# Side-chain replacements in a nanobody against ribosome-binding factor A

The target is ribosome-binding factor A from the Terrabacteria group.

Target sequence: MSIKTKRIASLLMEEISDILQNEVNDSDIRFVTITDCKVDADLTLAQVYCTVLDESKKDKCLHDLNEAKGFIKTELAKRKLEIRRIPDLRFIYDESIEYASRIEKIISEINE

Starting nanobody, numbered sequentially along its chain: QVQLVESGGGLVQAGDSLRLACAASGINGIIIDTGWFRQAPGKEREYIARILVGNGRAYYADSVKGRYTISRDNAKNTAYLQMNSLKPEDTANYYCAALILVLEDGRYYFKTYWGQGTQVTVSS

This is the structural model for those sequences.
């Protein structure tokens, strides 16, 4: 991802996390942790990686997130973010870590 | 190996307070998120509170908002749940859970660890 796309992905992670915590009534998705976001250059799709504390709720949580993606997109639009359009959302459960640089960054920040 | 141990449960009267602790040990990784759940007999497990380690933000279920406070001592790897104005409806087995980024076979994984639970009983 480019620097511009990385900034947009970081913005979307923050705003989606806030929407899930504050604007959603579904108790199964309120406590989701967003772990990564990848957005394409033309802003048509954002892949939102997530995990949950209660792994037994994984499938229901993922189902509910993807059922709620239209609502989440509408809430994003209300926030008047400085991006040219709100991408479509796809929520993906993060079961393994293939993003070594992100992990090393997280470890570095903790040890600071 | 990672181990979570809850403490501080007991029998109390309605209106009383209790403080639960969740001590984590044997951590091979980074704690990302710590939360508290409860399960009353015949009911599903209820997600009640969590705290993000990185920024310290806390979140609560509506059923406990304003009465419960989650906090964390990062130096001790211990999370606390302060429970005030307890009601008989708060009677449950209370579990802590931690989302940990663990190193296993040279790869990092997000993995959830659970405590064994501590009983809180609130009599009327």
């Amino acid at each position: 991802m480019s620097i511009k796309t990385k900034r947009i992905a970081s913005l979307l992670m923050e705003e989606i996390s806030d929407i899930l915590q504050n604007e959603v009534n579904d108790s199964d998705i309120r406590f989701v942790t967003i772990t990564d976001c990848k957005v394409d250059a033309d802003l048509t799709l954002a892949q939102v990686y997530c995990t949950v504390l209660d792994e037994s709720k994984k499938d229901k949580c993922l189902h509910d997130l993807n059922e709620a993606k239209g609502f989440i997109k509408t809430e994003l639009a209300k926030r008047k973010l400085e991006i040219r359009r709100i991408p479509d959302l796809r929520f993906i459960y993060d079961e393994s870590i293939e993003y070594a640089s992100r992990i090393e960054k997280i470890i570095s920040e903790i040890n600071e | 190996q990672v181990q979570l141990v809850e403490s501080g449960g007991g029998l109390v009267q309605a209106g009383d307070s209790l403080r639960l602790a969740c001590a984590a040990s044997g951590i091979n990784g980074i704690i990302i998120d710590t939360g508290w759940f409860r399960q009353a007999p015949g009911k599903e497990r209820e997600y009640i509170a969590r705290i993000l380690v990185g920024n310290g933000r806390a979140y609560y279920a509506d059923s406990v908002k304003g009465r419960y406070t989650i906090s964390r001592d990062n130096a001790k790897n211990t999370a606390y749940l302060q429970m005030n104005s307890l009601k008989p409806e708060d009677t449950a087995n209370y579990y802590c859970a931690a989302l940990i980024l663990v190193l296993e076979d040279g790869r990092y994984y997000f993995k959830t660890y659970w405590g064994q639970g501590t009983q809180v009983t609130v009599s009327s």

All structures and outcomes here are computed predictions, not laboratory measurements.

## Candidate 1

Q: The binder gets tyrosine in place of Phe110, which touches target Thr35 and Asp94, and lysine in place of Thr112, which hydrogen-bonds with target Leu53 and Glu55. What happens?

A: The pair is predicted to improve binding and becomes the current lead. Tyr110 hydrogen-bonds to the target's Thr35 backbone. Lys112 forms a salt bridge with target Glu55 and hydrogen bonds with Thr51, Tyr93 and the Val52 backbone. Its reach and charge seem suited to this polar patch, though either replacement could be responsible.

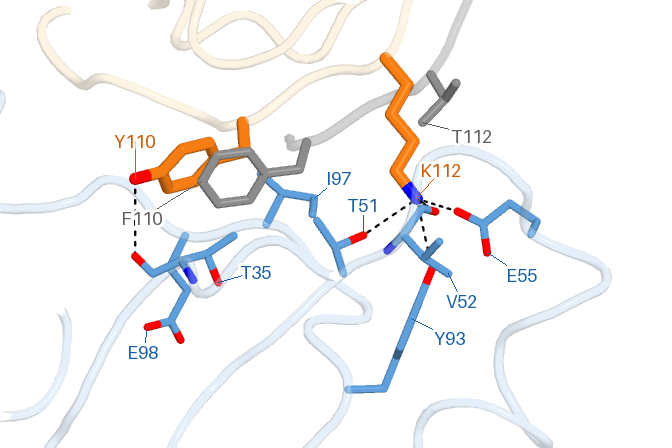
Tyrosine in place of Phe110 and lysine in place of Thr112, with old side chains gray, new ones orange, and target residues including Thr35, Glu55 and Tyr93 blue. In every panel, a dashed line is a polar contact in that particular model; the text goes by what most predictions agree on, which may be fewer bonds.

## Candidate 2

Q: Binder Leu99 rests against target Thr33 and Thr51, and binder Tyr110 against Thr35 and Ile97. How do lysine in place of Leu99 and serine in place of Tyr110 fare?

A: Predicted affinity is much lower. No reliable pose emerges, but burying a charge or losing the aromatic ring could be costly.

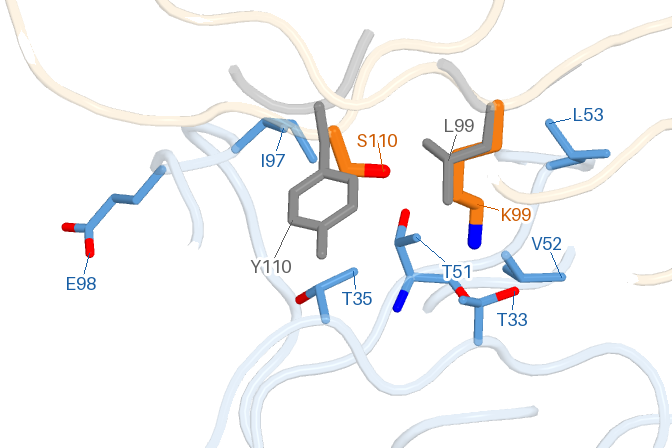
Lysine in place of Leu99 and serine in place of Tyr110, overlaid on the earlier pose by target Thr33, Thr35 and Thr51.

## Candidate 3

Q: Binder Asn55 grazes target Gln21, while binder Lys112 pairs with target Glu55. What follows from glutamate in place of Asn55 and leucine in place of Lys112?

A: This is a far poorer predicted binder, with no dependable geometry. Leucine cannot supply lysine's polar bonds, although the glutamate may also contribute.

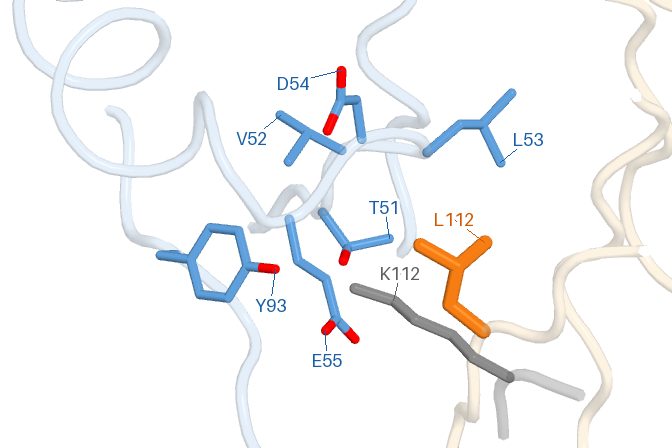
Leucine in place of Lys112, near target Thr51, Glu55 and Tyr93.

## Candidate 4

Q: Binder Tyr108 lies against target Glu104 and Ile107. What does histidine in place of Tyr108 do?

A: Predicted affinity is about the same, so the current lead stays. His108 makes no lasting contact, while binder Tyr109 now meets target Tyr99. The old contacts appear dispensable.

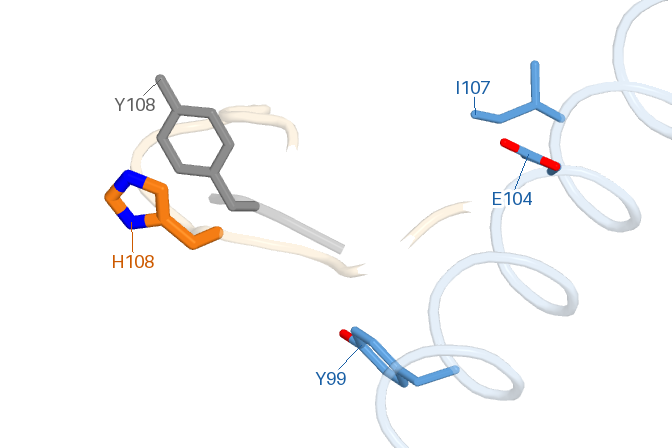
Histidine in place of Tyr108, with target Tyr99, Glu104 and Ile107.

## Candidate 5

Q: Binder Lys112 bonds with target Thr51, Val52, Glu55 and Tyr93. How does tryptophan in place of Lys112 compare?

A: It is computed to be roughly neutral and is not kept. Trp112 retains the Val52 backbone bond and packing against target Leu53. The pose shifts, bringing binder Phe37 to target Phe31 and binder Tyr47 to target Gln21, which may offset the lost bonds.

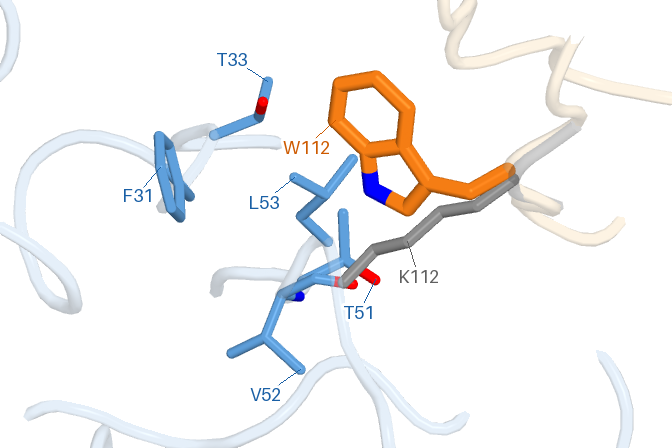
Tryptophan in place of Lys112, near target Val52 and Leu53, with the old binder overlaid on the new pose.

## Candidate 6

Q: Binder Asp33 and Tyr59 hydrogen-bond to target Thr33 and Gln21, respectively. What about arginine in place of Asp33 and glutamine in place of Tyr59?

A: Together they are predicted to impair binding severely. The complex cannot be placed reliably. Swapping a small acid for a long, positive side chain is a plausible cause, but is not tested alone.

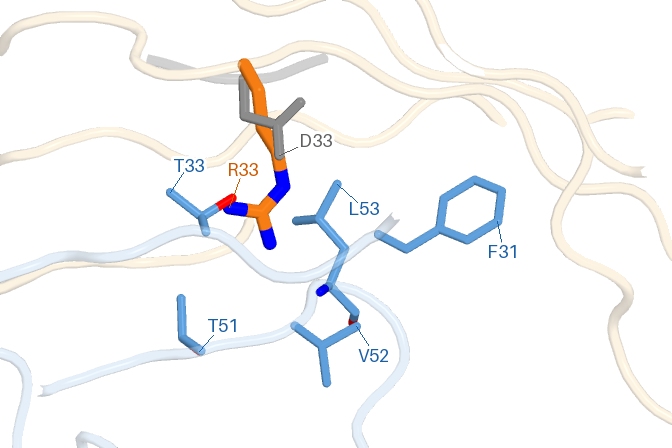
Arginine in place of Asp33, overlaid on the earlier pose by target Thr33 and Leu53.

## Candidate 7

Q: Binder Leu101 brushes target Ile103, and binder Tyr110 contacts Thr35 and Ile97. What comes of phenylalanine in place of Leu101 and arginine in place of Tyr110?

A: This candidate is expected to be a weaker binder. Its contacts are uncertain; added bulk at 101 or charge at 110 may disturb packing.

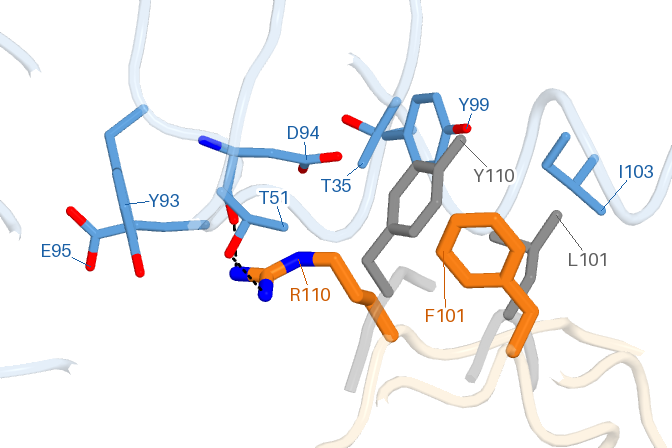
Phenylalanine in place of Leu101 and arginine in place of Tyr110, with target Thr35, Tyr99 and Ile103.

## Candidate 8

Q: Binder Asn28 has no stable target contact, and binder Arg57 skims target Asp18, Gln21 and Asn22. Do threonine in place of Asn28 and lysine in place of Arg57 matter?

A: Predicted binding is essentially unchanged, and neither is kept. Thr28 remains unengaged. Lys57 forms a salt bridge with Asp18, perhaps worth little because water competes for both charges.

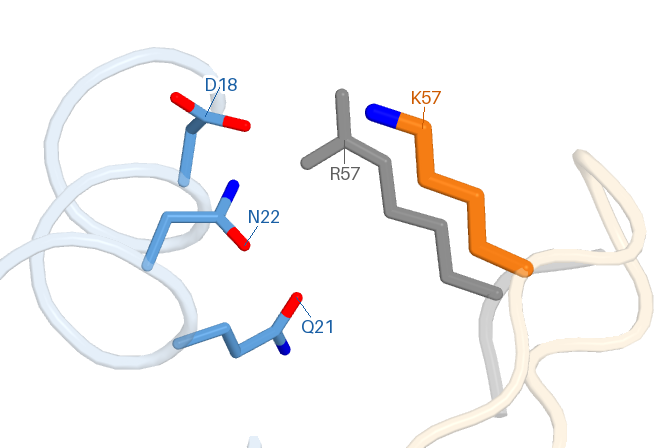
Lysine in place of Arg57, beside target Asp18, Gln21 and Asn22.

## Candidate 9

Q: Binder Gly35 and Tyr109 lightly contact target Leu53 and Ile97, respectively. What is the effect of serine in place of Gly35 and threonine in place of Tyr109?

A: The pair is computed to be strongly unfavorable, leaving no trustworthy pose. Such faint original contacts do not explain the loss.

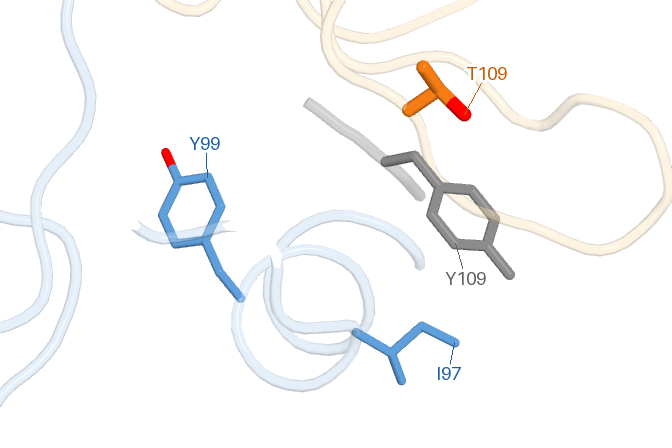
Threonine in place of Tyr109, with target Ile97 and Tyr99.

## Candidate 10

Q: Binder Tyr59 packs against target Gln21 and hydrogen-bonds to it. How does leucine in place of Tyr59 fare?

A: Predicted affinity is higher, making this the current lead. Leu59 touches target Gln21, Arg30 and Phe31, and binder Trp114 gains contact with target Asp54. Nonpolar packing near Phe31 probably outweighs the lost hydrogen bond.

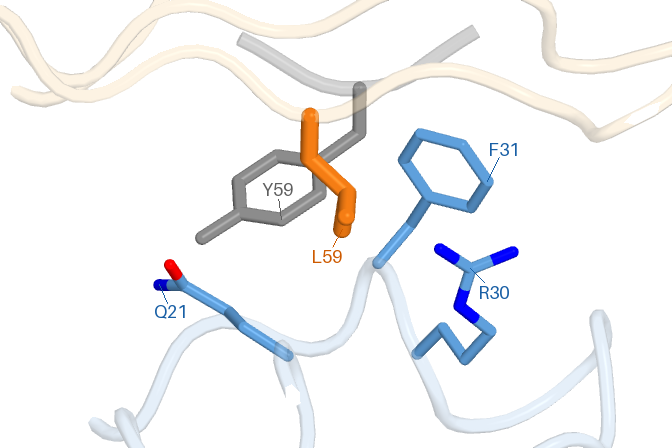
Leucine in place of Tyr59, beside target Gln21, Arg30 and Phe31.

## Candidate 11

Q: Binder Tyr108 now touches target Ile103, and binder Lys112 keeps its bonds around target Glu55. What happens with leucine in place of Tyr108 and tyrosine in place of Lys112?

A: The result is expected to be a much weaker binder, and its pose is unresolved. Tyrosine may forfeit lysine's bonds without the compensation tryptophan found, though Leu108 could share responsibility.

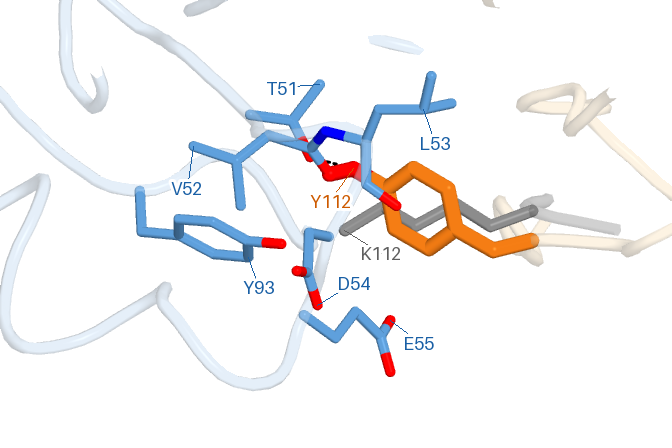
Tyrosine in place of Lys112, near target Thr51, Glu55 and Tyr93.

## Candidate 12

Q: Binder Tyr109 grazes target Ser96 and Ile97, while binder Tyr110 contacts Thr35 and, through its backbone, Ser96. What do histidine in place of Tyr109 and phenylalanine in place of Tyr110 do?

A: They are predicted to impair binding. His109 has no persistent contact, and Phe110 touches target Thr35 and Ile106 but lacks the Ser96 bond. Either replacement might reposition this CDR3 loop.

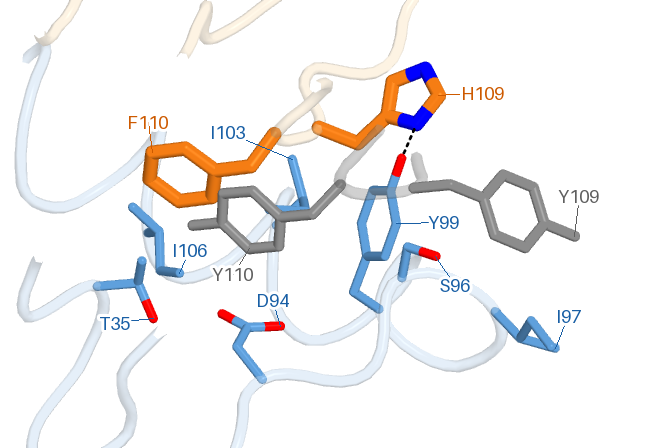
Histidine in place of Tyr109 and phenylalanine in place of Tyr110, with target Thr35, Ser96 and Ile106.

## Candidate 13

Q: Binder Lys112 links target Thr51, Val52, Glu55 and Tyr93. What results from arginine in place of Lys112?

A: Predicted affinity is far lower, with no convincing pose. Positive charge alone seems insufficient; arginine's broad, flat tip may not fit where lysine's compact one does.

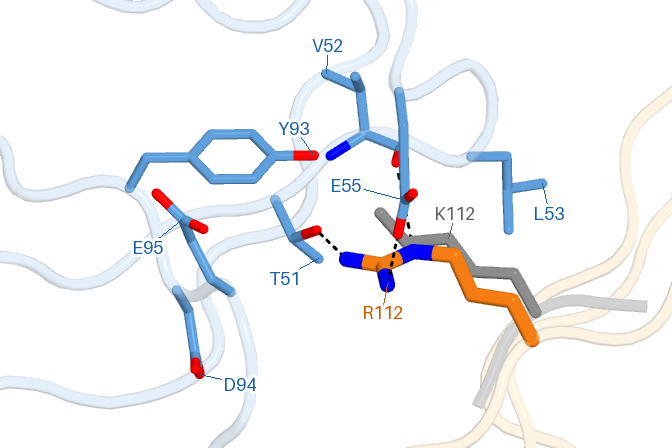
Arginine in place of Lys112, near target Thr51, Glu55 and Tyr93.

## Candidate 14

Q: At that same patch, how does the binder fare with its original threonine in place of Lys112?

A: It is a much poorer predicted binder. Thr112 regains its starting contacts with target Leu53 and Glu55 but lacks the salt bridge and the Thr51 and Tyr93 bonds. This isolates lysine's value in the current lead; threonine is probably too short to compensate.

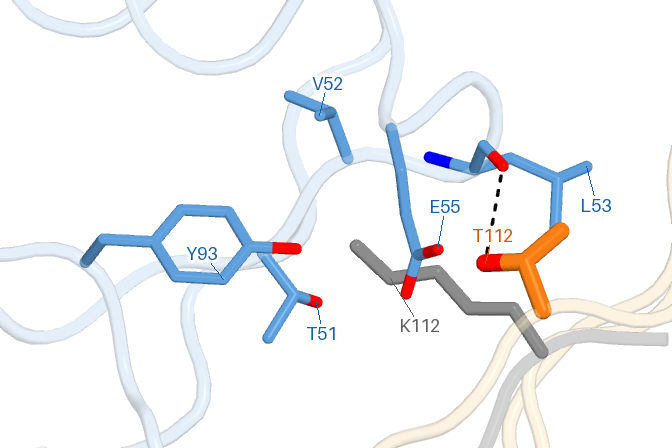
Threonine in place of Lys112, with target Thr51, Leu53 and Glu55.

## Candidate 15

Q: Binder Asp33 hydrogen-bonds to target Thr33, and binder Arg50 to the backbone of target Phe31 and Val32. What about glutamate in place of Asp33 and valine in place of Arg50?

A: This is expected to be a stronger binder and becomes the current lead. Glu33 keeps the Thr33 bond and reaches target Leu53, while Val50 rests against Phe31. Binder framework residues gain hydrogen bonds: Arg45 with target Lys57, and Tyr47 with Leu53 and Asp54. The framework may settle closer, but neither replacement can be credited alone.

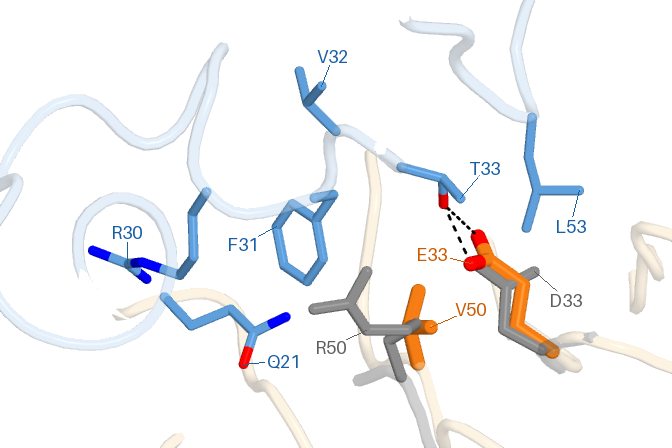
Glutamate in place of Asp33 and valine in place of Arg50, by target Phe31, Thr33 and Leu53.

## Candidate 16

Q: Binder Leu52 only just reaches target Gln21. Does glutamine in place of Leu52 change anything?

A: It is a comparable predicted binder and is not kept. Gln52 also merely brushes Gln21, suggesting a peripheral position.

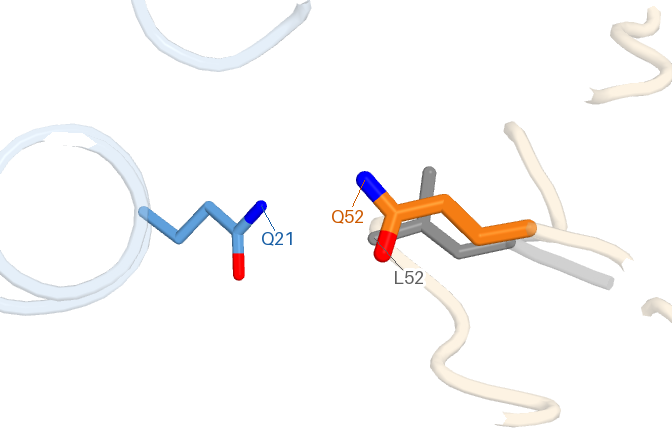
Glutamine in place of Leu52, beside target Gln21.

## Candidate 17

Q: Binder Gly35 makes glancing contact with target Leu53. What does serine in place of Gly35 do alone?

A: It is computed to be highly unfavorable, yielding no reliable pose. Even a small side chain may crowd Leu53 or disturb the binder's own packing. This replacement could suffice to explain candidate 9.

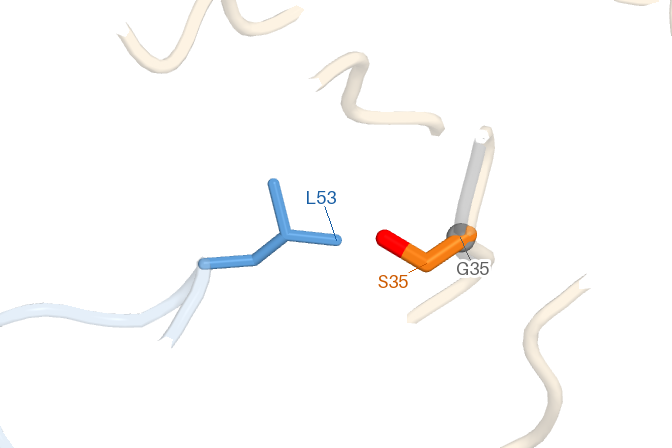
Serine in place of Gly35, overlaid on the earlier pose by target Leu53.

## What the target wants from a binder

Candidate 15 is the best overall, carrying Glu33, Val50, Leu59, Tyr110 and Lys112. It is a far better predicted binder than the start, with moderate confidence in its modelled interface.

Final sequence: QVQLVESGGGLVQAGDSLRLACAASGINGIIIETGWFRQAPGKEREYIAVILVGNGRALYADSVKGRYTISRDNAKNTAYLQMNSLKPEDTANYYCAALILVLEDGRYYYKKYWGQGTQVTVSS

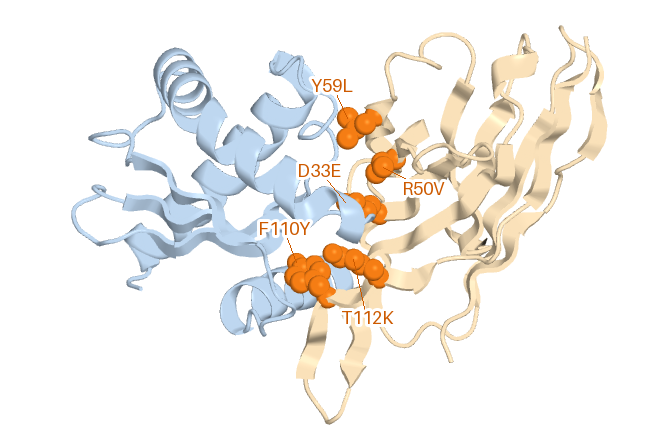
The final complex, with the target pale blue, the binder pale orange and side chains that differ from the start as orange spheres.

The predictions favor lysine at binder position 112, bonding with target Thr51, Val52, Glu55 and Tyr93; only tryptophan matches it, in a shifted pose. Around target Phe31 they favor nonpolar Leu59 and Val50, the latter together with Glu33, which reaches target Thr33. Binder Leu99 and aromatic Tyr110 cover the target's strand threonines. In the binder's framework, Phe37 and Tyr47 meet the target's Leu53–Asp54 loop, while Glu44, Arg45 and Asp62 pair with target Lys57, Asp54 and Arg30.

The predictions favor keeping binder Gly35 and avoiding arginine or threonine at 112. Positive charge at binder positions 33, 99 or 110 also looks risky, though that evidence comes only from paired replacements.